Designing a nanobody against an anti-sigma factor antagonist

The target is an anti-sigma factor antagonist from Bacteroidota: MDVEKENFSDVMVLTLVAKDANLSRSDIFKEYVFEEIESGESNIVISFENVEYLDSSFLGALVAILKKLTPIGGKLVLVELNNDIQNLFELTRLDKIFIIRNSVDSAYIEFKK

The starting binder is this nanobody, numbered sequentially along its chain: DVQLQASGGGSVQAGGSLRLSCVASQNIFPNSDVGWYRQVPGSQRERVALIVEDETFYAGSVEGRFTISRDNAKNSIYLQMNNLKPEDSAVYYCRALNSNVYWGQGTQVTVSS

Predicted structure:
Amino acid sequence: MDVEKENFSDVMVLTLVAKDANLSRSDIFKEYVFEEIESGESNIVISFENVEYLDSSFLGALVAILKKLTPIGGKLVLVELNNDIQNLFELTRLDKIFIIRNSVDSAYIEFKK
Amino acid sequence: DVQLQASGGGSVQAGGSLRLSCVASQNIFPNSDVGWYRQVPGSQRERVALIVEDETFYAGSVEGRFTISRDNAKNSIYLQMNNLKPEDSAVYYCRALNSNVYWGQGTQVTVSS
Repeated sequence: MDVEKENFSDVMVLTLVAKDANLSRSDIFKEYVFEEIESGESNIVISFENVEYLDSSFLGALVAILKKLTPIGGKLVLVELNNDIQNLFELTRLDKIFIIRNSVDSAYIEFKK
Repeated sequence: DVQLQASGGGSVQAGGSLRLSCVASQNIFPNSDVGWYRQVPGSQRERVALIVEDETFYAGSVEGRFTISRDNAKNSIYLQMNNLKPEDSAVYYCRALNSNVYWGQGTQVTVSS
């Protein structure tokens, strides 16, 4: 699995290790996150600090994760998107659906609201 | 450029207290997310305490024992560490994040049983 995990202040932070977030990784990542949610995690940050490219299959995985969290009152925050990925979210209007912050540290404020 | 100077480490018996200080060479803390991190040799640096938008956040392992604070008049942030345990032994680093990231040089904390 291409993910580093940290727990801090009752939030799980997942850092994607690979520079390509694509079809071959999207289902594996989604199922990993689903397992964490089933085990009790509901406050999740996903960091894209290493990610240079992200495709539609991975966007679909992110939407599925958000849909799994919403009924249980969970929150998903995405951080450290590069300019190309930020533009992709804006073009697809997914920036209207996801909470996006600049850094892992700044994301913690979203879980106090 | 801007430099952060960490101090206040040392050796202490389990159950003891230490107060770490971090002073900035320029007045950056009011407009920064600030925090303390720690690292044991051979491990990744881990988040200990943060101030983001005047809210504080702590690792579960230190909550109730450590207190982060900021004194903008002294260009300083602090970590009051009470009821120290051997597993708190590490090099402690201060960090400030605005449009740039700034790290202190670290101060060693050693807690003997």

Every structure and binding outcome here is a computed prediction, not a measurement.

The binder's Tyr58, in CDR2, makes a backbone-to-backbone hydrogen bond with target Ser9, and its Arg95, in CDR3, forms a salt bridge with target Asp105. With p.Tyr58Phe + p.Arg95Lys, does the binder hold on any differently? Yes, it is predicted to hold on better. Both contacts persist, so they do not explain the gain. This mutant becomes the parent sequence, on which further swaps are made and judged.

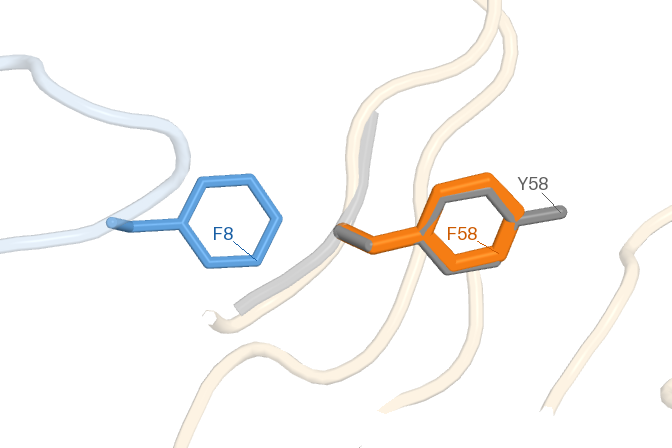
The p.Tyr58Phe swap, with the old side chain gray, the new one orange and target Phe8 blue. In every panel, a dashed line is a polar contact in that particular model; the discussion ignores those that don't recur across predictions.

Binder Val52, in CDR2, grazes target Asp105, Ser106 and Ile109. What is the binding outcome of p.Val52Tyr? A large predicted reduction. No reliable bound arrangement emerges, probably because a bulky ring cannot fit so close to the target's helix.

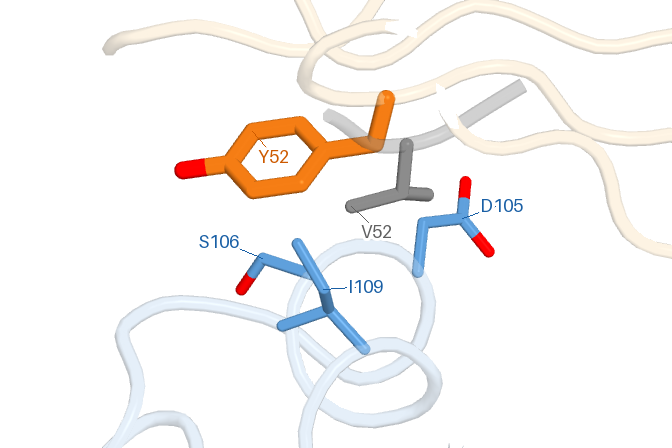
The p.Val52Tyr swap beside target Asp105, Ser106 and Ile109.

Binder Leu50, also in CDR2, rests against target Phe8, Asp105 and Tyr108, while Val52 skims the helix. Could you say whether p.Leu50Thr + p.Val52Ile is favourable for binding? No, it is predicted to be strongly unfavourable, and the binder cannot be placed with confidence. Threonine may supply too little nonpolar surface, or isoleucine may crowd the helix.

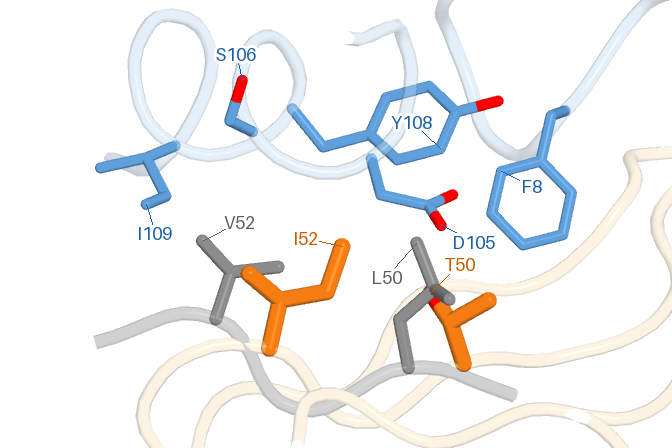
The p.Leu50Thr + p.Val52Ile swaps with target Phe8, Asp105, Tyr108 and Ile109.

Binder Phe58 bonds through its backbone to target Ser9, and binder Leu97, in CDR3, brushes target Ser103 and Asp105. Does p.Phe58Tyr + p.Leu97Gln improve or worsen binding? Neither; the prediction looks neutral. Both positions keep their contacts, and binder Gln44 gains a hydrogen bond to target Glu4. Restoring tyrosine at no evident cost hints that Lys95 drove the earlier gain, though Gln97 clouds the comparison. Neither swap is kept.

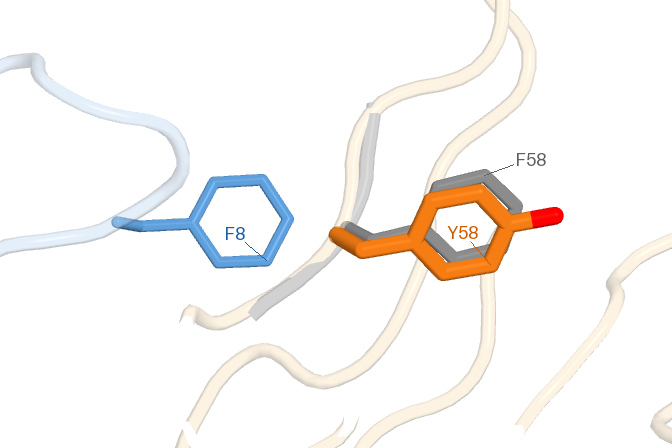
The p.Phe58Tyr swap beside target Phe8.

Binder Glu55, in CDR2, lies against target Ile109. If we swap in p.Glu55Asp, does the grip change? Not really; it is modelled as about the same. Asp55 now meets target Lys112, binder Glu53 moves its salt bridge from target Arg101 to Lys112, and binder Val52 reaches target Tyr108. Meanwhile, binder Arg47 and Phe57 lose touch with target Tyr108 and Ile109, respectively. Gains and losses may cancel, and the parent sequence stands.

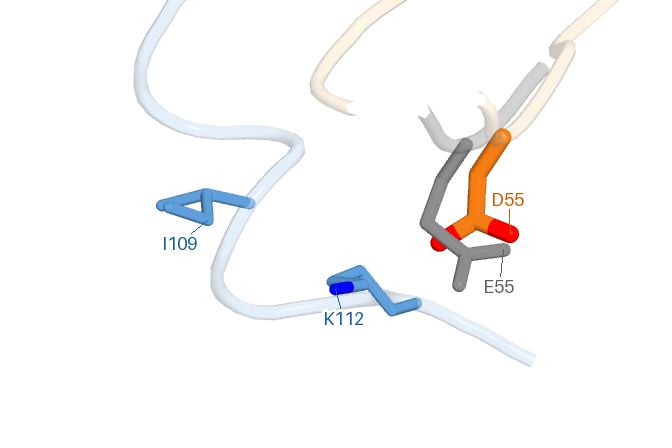
The p.Glu55Asp swap with target Ile109 and Lys112.

Binder Val52 lightly touches the target helix, and binder Lys95 pairs with target Asp105. What comes of p.Val52Trp + p.Lys95His? A steep fall in predicted binding, with no dependable complex. Tryptophan is probably too large, and histidine, short and mostly uncharged, is a poor salt-bridge partner. Either could be responsible.

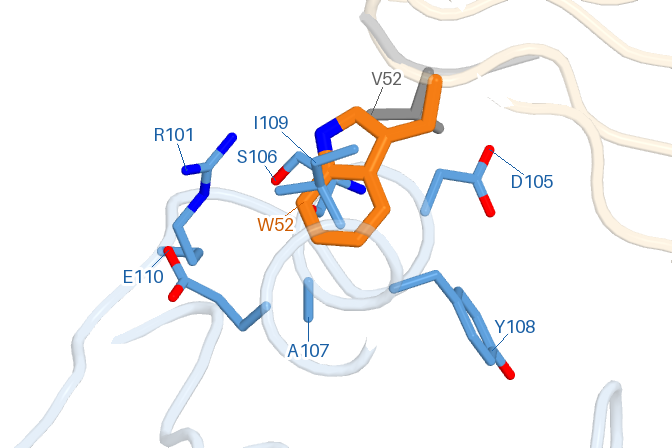
The p.Val52Trp swap laid onto the parent's pose, near target Asp105, Ser106, Tyr108 and Ile109.

In CDR2, binder Glu53 forms a salt bridge with target Arg101 and touches Ile109, while binder Phe57 spreads across target Phe8, Ser9, Tyr108 and Ile109. Is p.Glu53Asp + p.Phe57Leu a favourable change? No, it is computed to be very unfavourable, and the binder's placement becomes uncertain. Both side chains shrink, which may cost the acid its reach and position 57 its broad packing face.

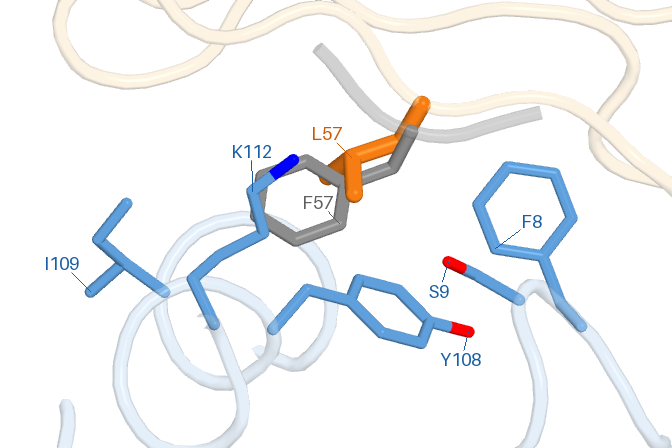
The p.Phe57Leu swap among target Phe8, Ser9, Tyr108, Ile109 and Lys112.

Binder Leu50 sits among target Phe8, Asp105 and Tyr108, two of them aromatic. Can you tell whether p.Leu50Tyr improves or worsens binding? It worsens predicted binding greatly, leaving no trustworthy pose. Aromatic neighbours do not guarantee room for another ring, and this spot seems to suit leucine's size and shape.

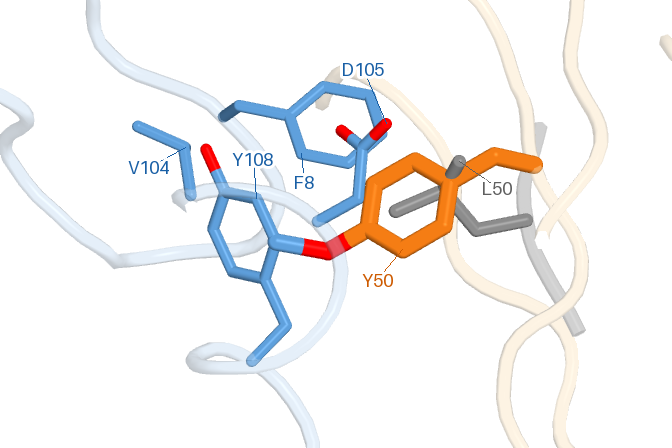
The p.Leu50Tyr swap with target Phe8, Val104, Asp105 and Tyr108.

Binder Asp33, in CDR1, just reaches target Ser106, and binder Phe58 has its backbone bond to target Ser9. Does the p.Asp33Thr + p.Phe58Leu mutant hold on any differently? Not really; its expected hold is much as before. Thr33 settles against target Asp105, but Leu58 only grazes target Phe8 and Ser9, without the bond, and binder Phe57 leaves target Ile109. This may be an even trade, and it is not carried forward.

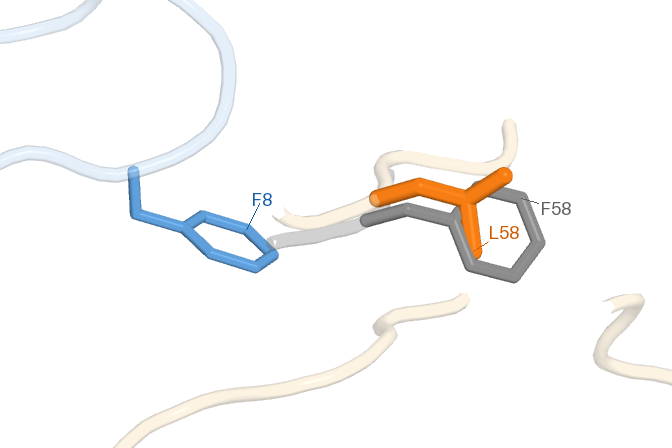
The p.Phe58Leu swap beside target Phe8.

Binder Val52 skims target Asp105, Ser106 and Ile109, and binder Phe58 bonds to target Ser9. What is the outcome of p.Val52Thr + p.Phe58Met? A large reduction in predicted binding, with no clear docking position. Threonine is about valine's size, so its polar hydroxyl may be the trouble. Position 58 has tolerated other residues, but methionine cannot be cleared of blame.

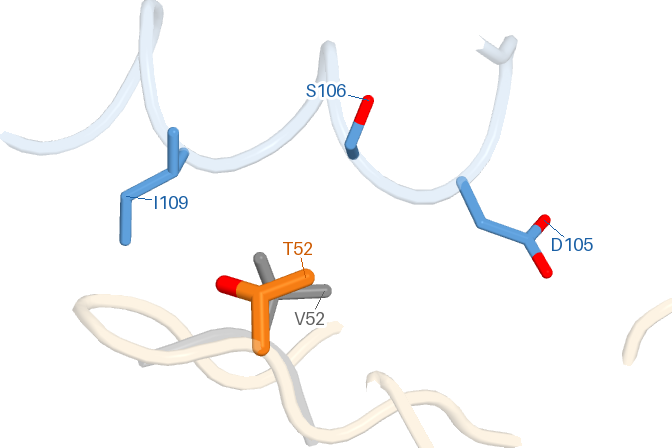
The p.Val52Thr swap laid onto the parent's pose, with target Asp105, Ser106 and Ile109.

Binder Asp33 brushes target Ser106, while binder Phe57 covers target Phe8, Ser9, Tyr108 and Ile109. Would you call p.Asp33Glu + p.Phe57Leu favourable? No, the prediction is heavily unfavourable. Glu33 presses on target Ser106, and Leu57 keeps most of its partners, exchanging target Ile109 for Lys112. These contacts hardly explain the drop, though leucine may touch the same residues less fully than a flat ring does.

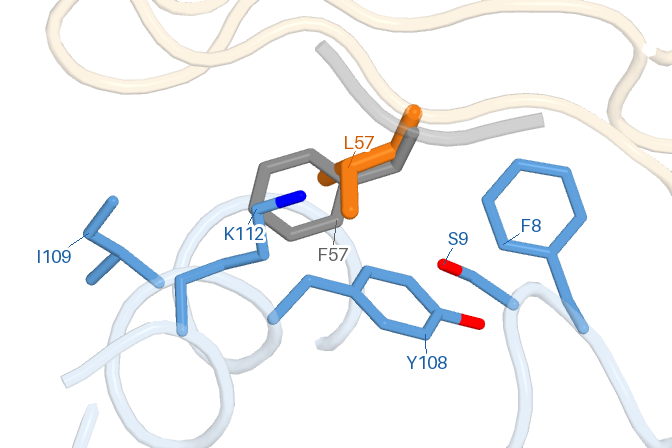
The p.Phe57Leu swap facing target Phe8, Ser9, Tyr108, Ile109 and Lys112.

Binder Val52 grazes target Ile109, which binder Phe57 contacts along with Phe8, Ser9 and Tyr108. Does p.Val52Thr + p.Phe57Leu strengthen or weaken binding? It weakens modelled binding severely, and no credible complex forms. Each swap has now fared badly with different partners, which casts suspicion on both without isolating either.

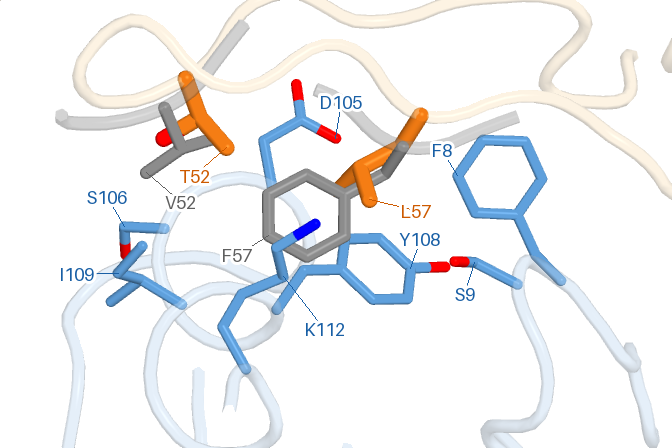
The p.Val52Thr + p.Phe57Leu swaps with target Phe8, Asp105, Tyr108 and Ile109.

Binder Leu50 nestles against target Phe8, Asp105 and Tyr108. If we swap in p.Leu50Phe, a ring without a hydroxyl, does the hold change? Yes, the binder is predicted to lose much of it. Phe50 meets the same residues, but binder Arg47 loses target Tyr108, and binder Phe57 and Phe58 lose their packing and backbone bond with target Ser9. The ring probably wedges the surrounding interface apart.

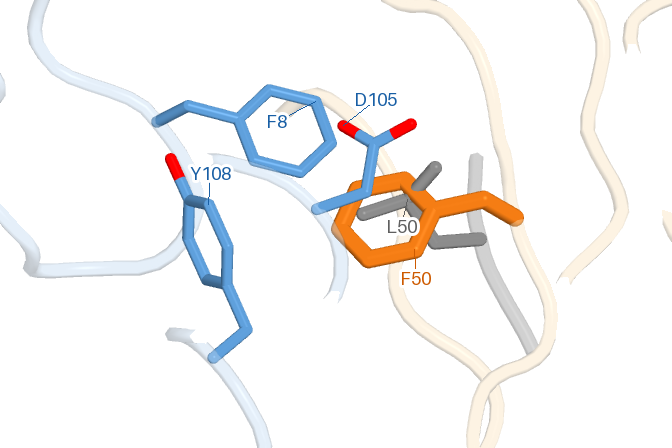
The p.Leu50Phe swap with target Phe8, Asp105 and Tyr108.

Binder Leu50 touches the target's acidic Asp105 as well as Phe8 and Tyr108, and binder Glu53 contacts target Arg101 and Ile109. What does p.Leu50Lys + p.Glu53Asp do to binding? It brings a large computed reduction, with no settled pose. Burying a charge beside two rings may cost more than pairing with Asp105 could repay, although Asp53 could also contribute.

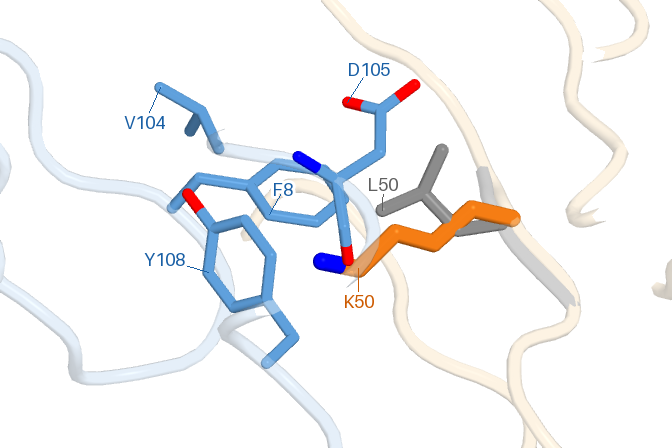
The p.Leu50Lys swap laid onto the parent's pose, among target Phe8, Val104, Asp105 and Tyr108.

Binder Leu97 makes only glancing contact with target Ser103 and Asp105. Could you say whether p.Leu97Glu is favourable? Yes, it is predicted to favour binding. Glu97 gains a hydrogen bond to target Ser103, just before the helix, which apparently outweighs bringing a like charge near target Asp105. The swap joins the parent sequence.

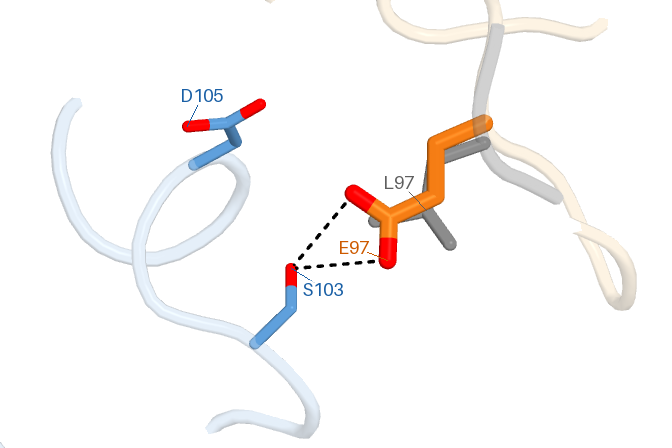
The p.Leu97Glu swap with target Ser103 and Asp105.

Binder Asp33 grazes target Ser106, and in this parent binder Glu55 lies against target Ile109 and Lys112. Does p.Asp33Asn + p.Glu55Asp improve or worsen binding? It improves predicted binding, and both swaps are kept. Asn33 brushes target Asp105 and Ser106, while Asp55 retains only Lys112. Binder Val52 gains target Tyr108, binder Phe57 trades target Ile109 for Phe111, and binder Glu53 loses its bridge to target Arg101. Asp55 alone was neutral earlier, so removing a negative charge near target Asp105 may help, perhaps especially with Glu97 present. That remains uncertain, since the Thr33 mutant also removed it without a net gain.

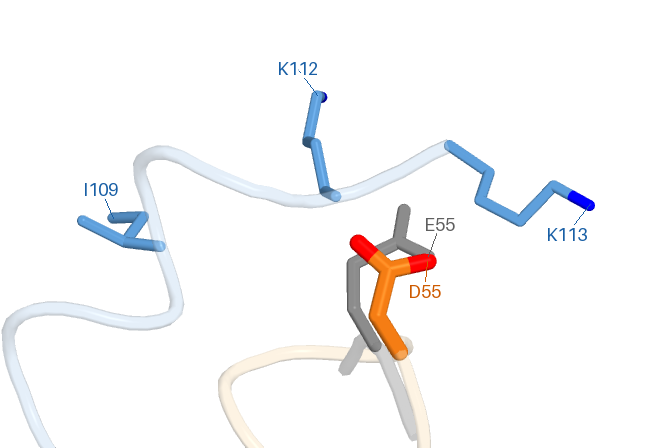
The p.Glu55Asp swap with target Ile109, Lys112 and Lys113.

The best design carries p.Asp33Asn + p.Glu55Asp + p.Tyr58Phe + p.Arg95Lys + p.Leu97Glu. It has a confidently modelled interface and is predicted to bind far better than the start.

Its sequence is: DVQLQASGGGSVQAGGSLRLSCVASQNIFPNSNVGWYRQVPGSQRERVALIVEDDTFFAGSVEGRFTISRDNAKNSIYLQMNNLKPEDSAVYYCKAENSNVYWGQGTQVTVSS

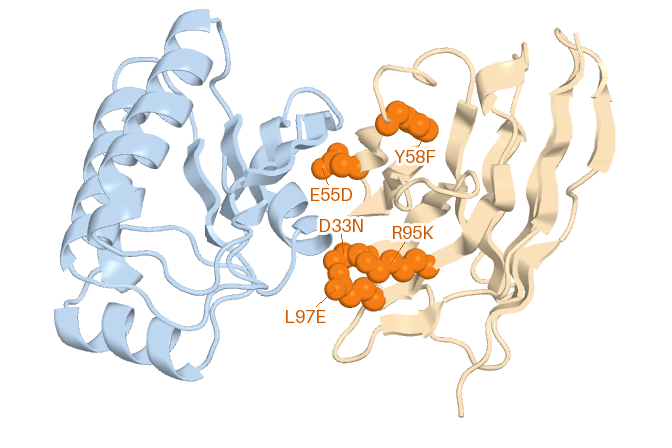
The final complex, with the target pale blue, the binder pale orange and side chains that differ from the start as orange spheres.

The predictions favour a binder that covers target Phe8, Tyr108 and Ile109 with closely fitted nonpolar side chains: leucine at 50, valine at 52 and phenylalanine at 57. Around them, binder Tyr37, Arg47 and Lys95 offer a hydrogen bond and positive charges to target Asp105, with Arg47 also bridging to target Glu6. Binder position 58 bonds to target Ser9 through its backbone, with either phenylalanine or tyrosine. At the edges, the predictions prefer binder Glu97 as a partner for target Ser103, and uncharged Asn33 together with Asp55.

They argue most directly against aromatic rings at binder positions 50 and 52. Threonine or lysine at 50, isoleucine or threonine at 52, aspartate at 53, leucine at 57 and histidine at 95 also look risky, though each appears only alongside another swap. Overall, the predictions favour preserving the nonpolar core and tuning the polar residues around it.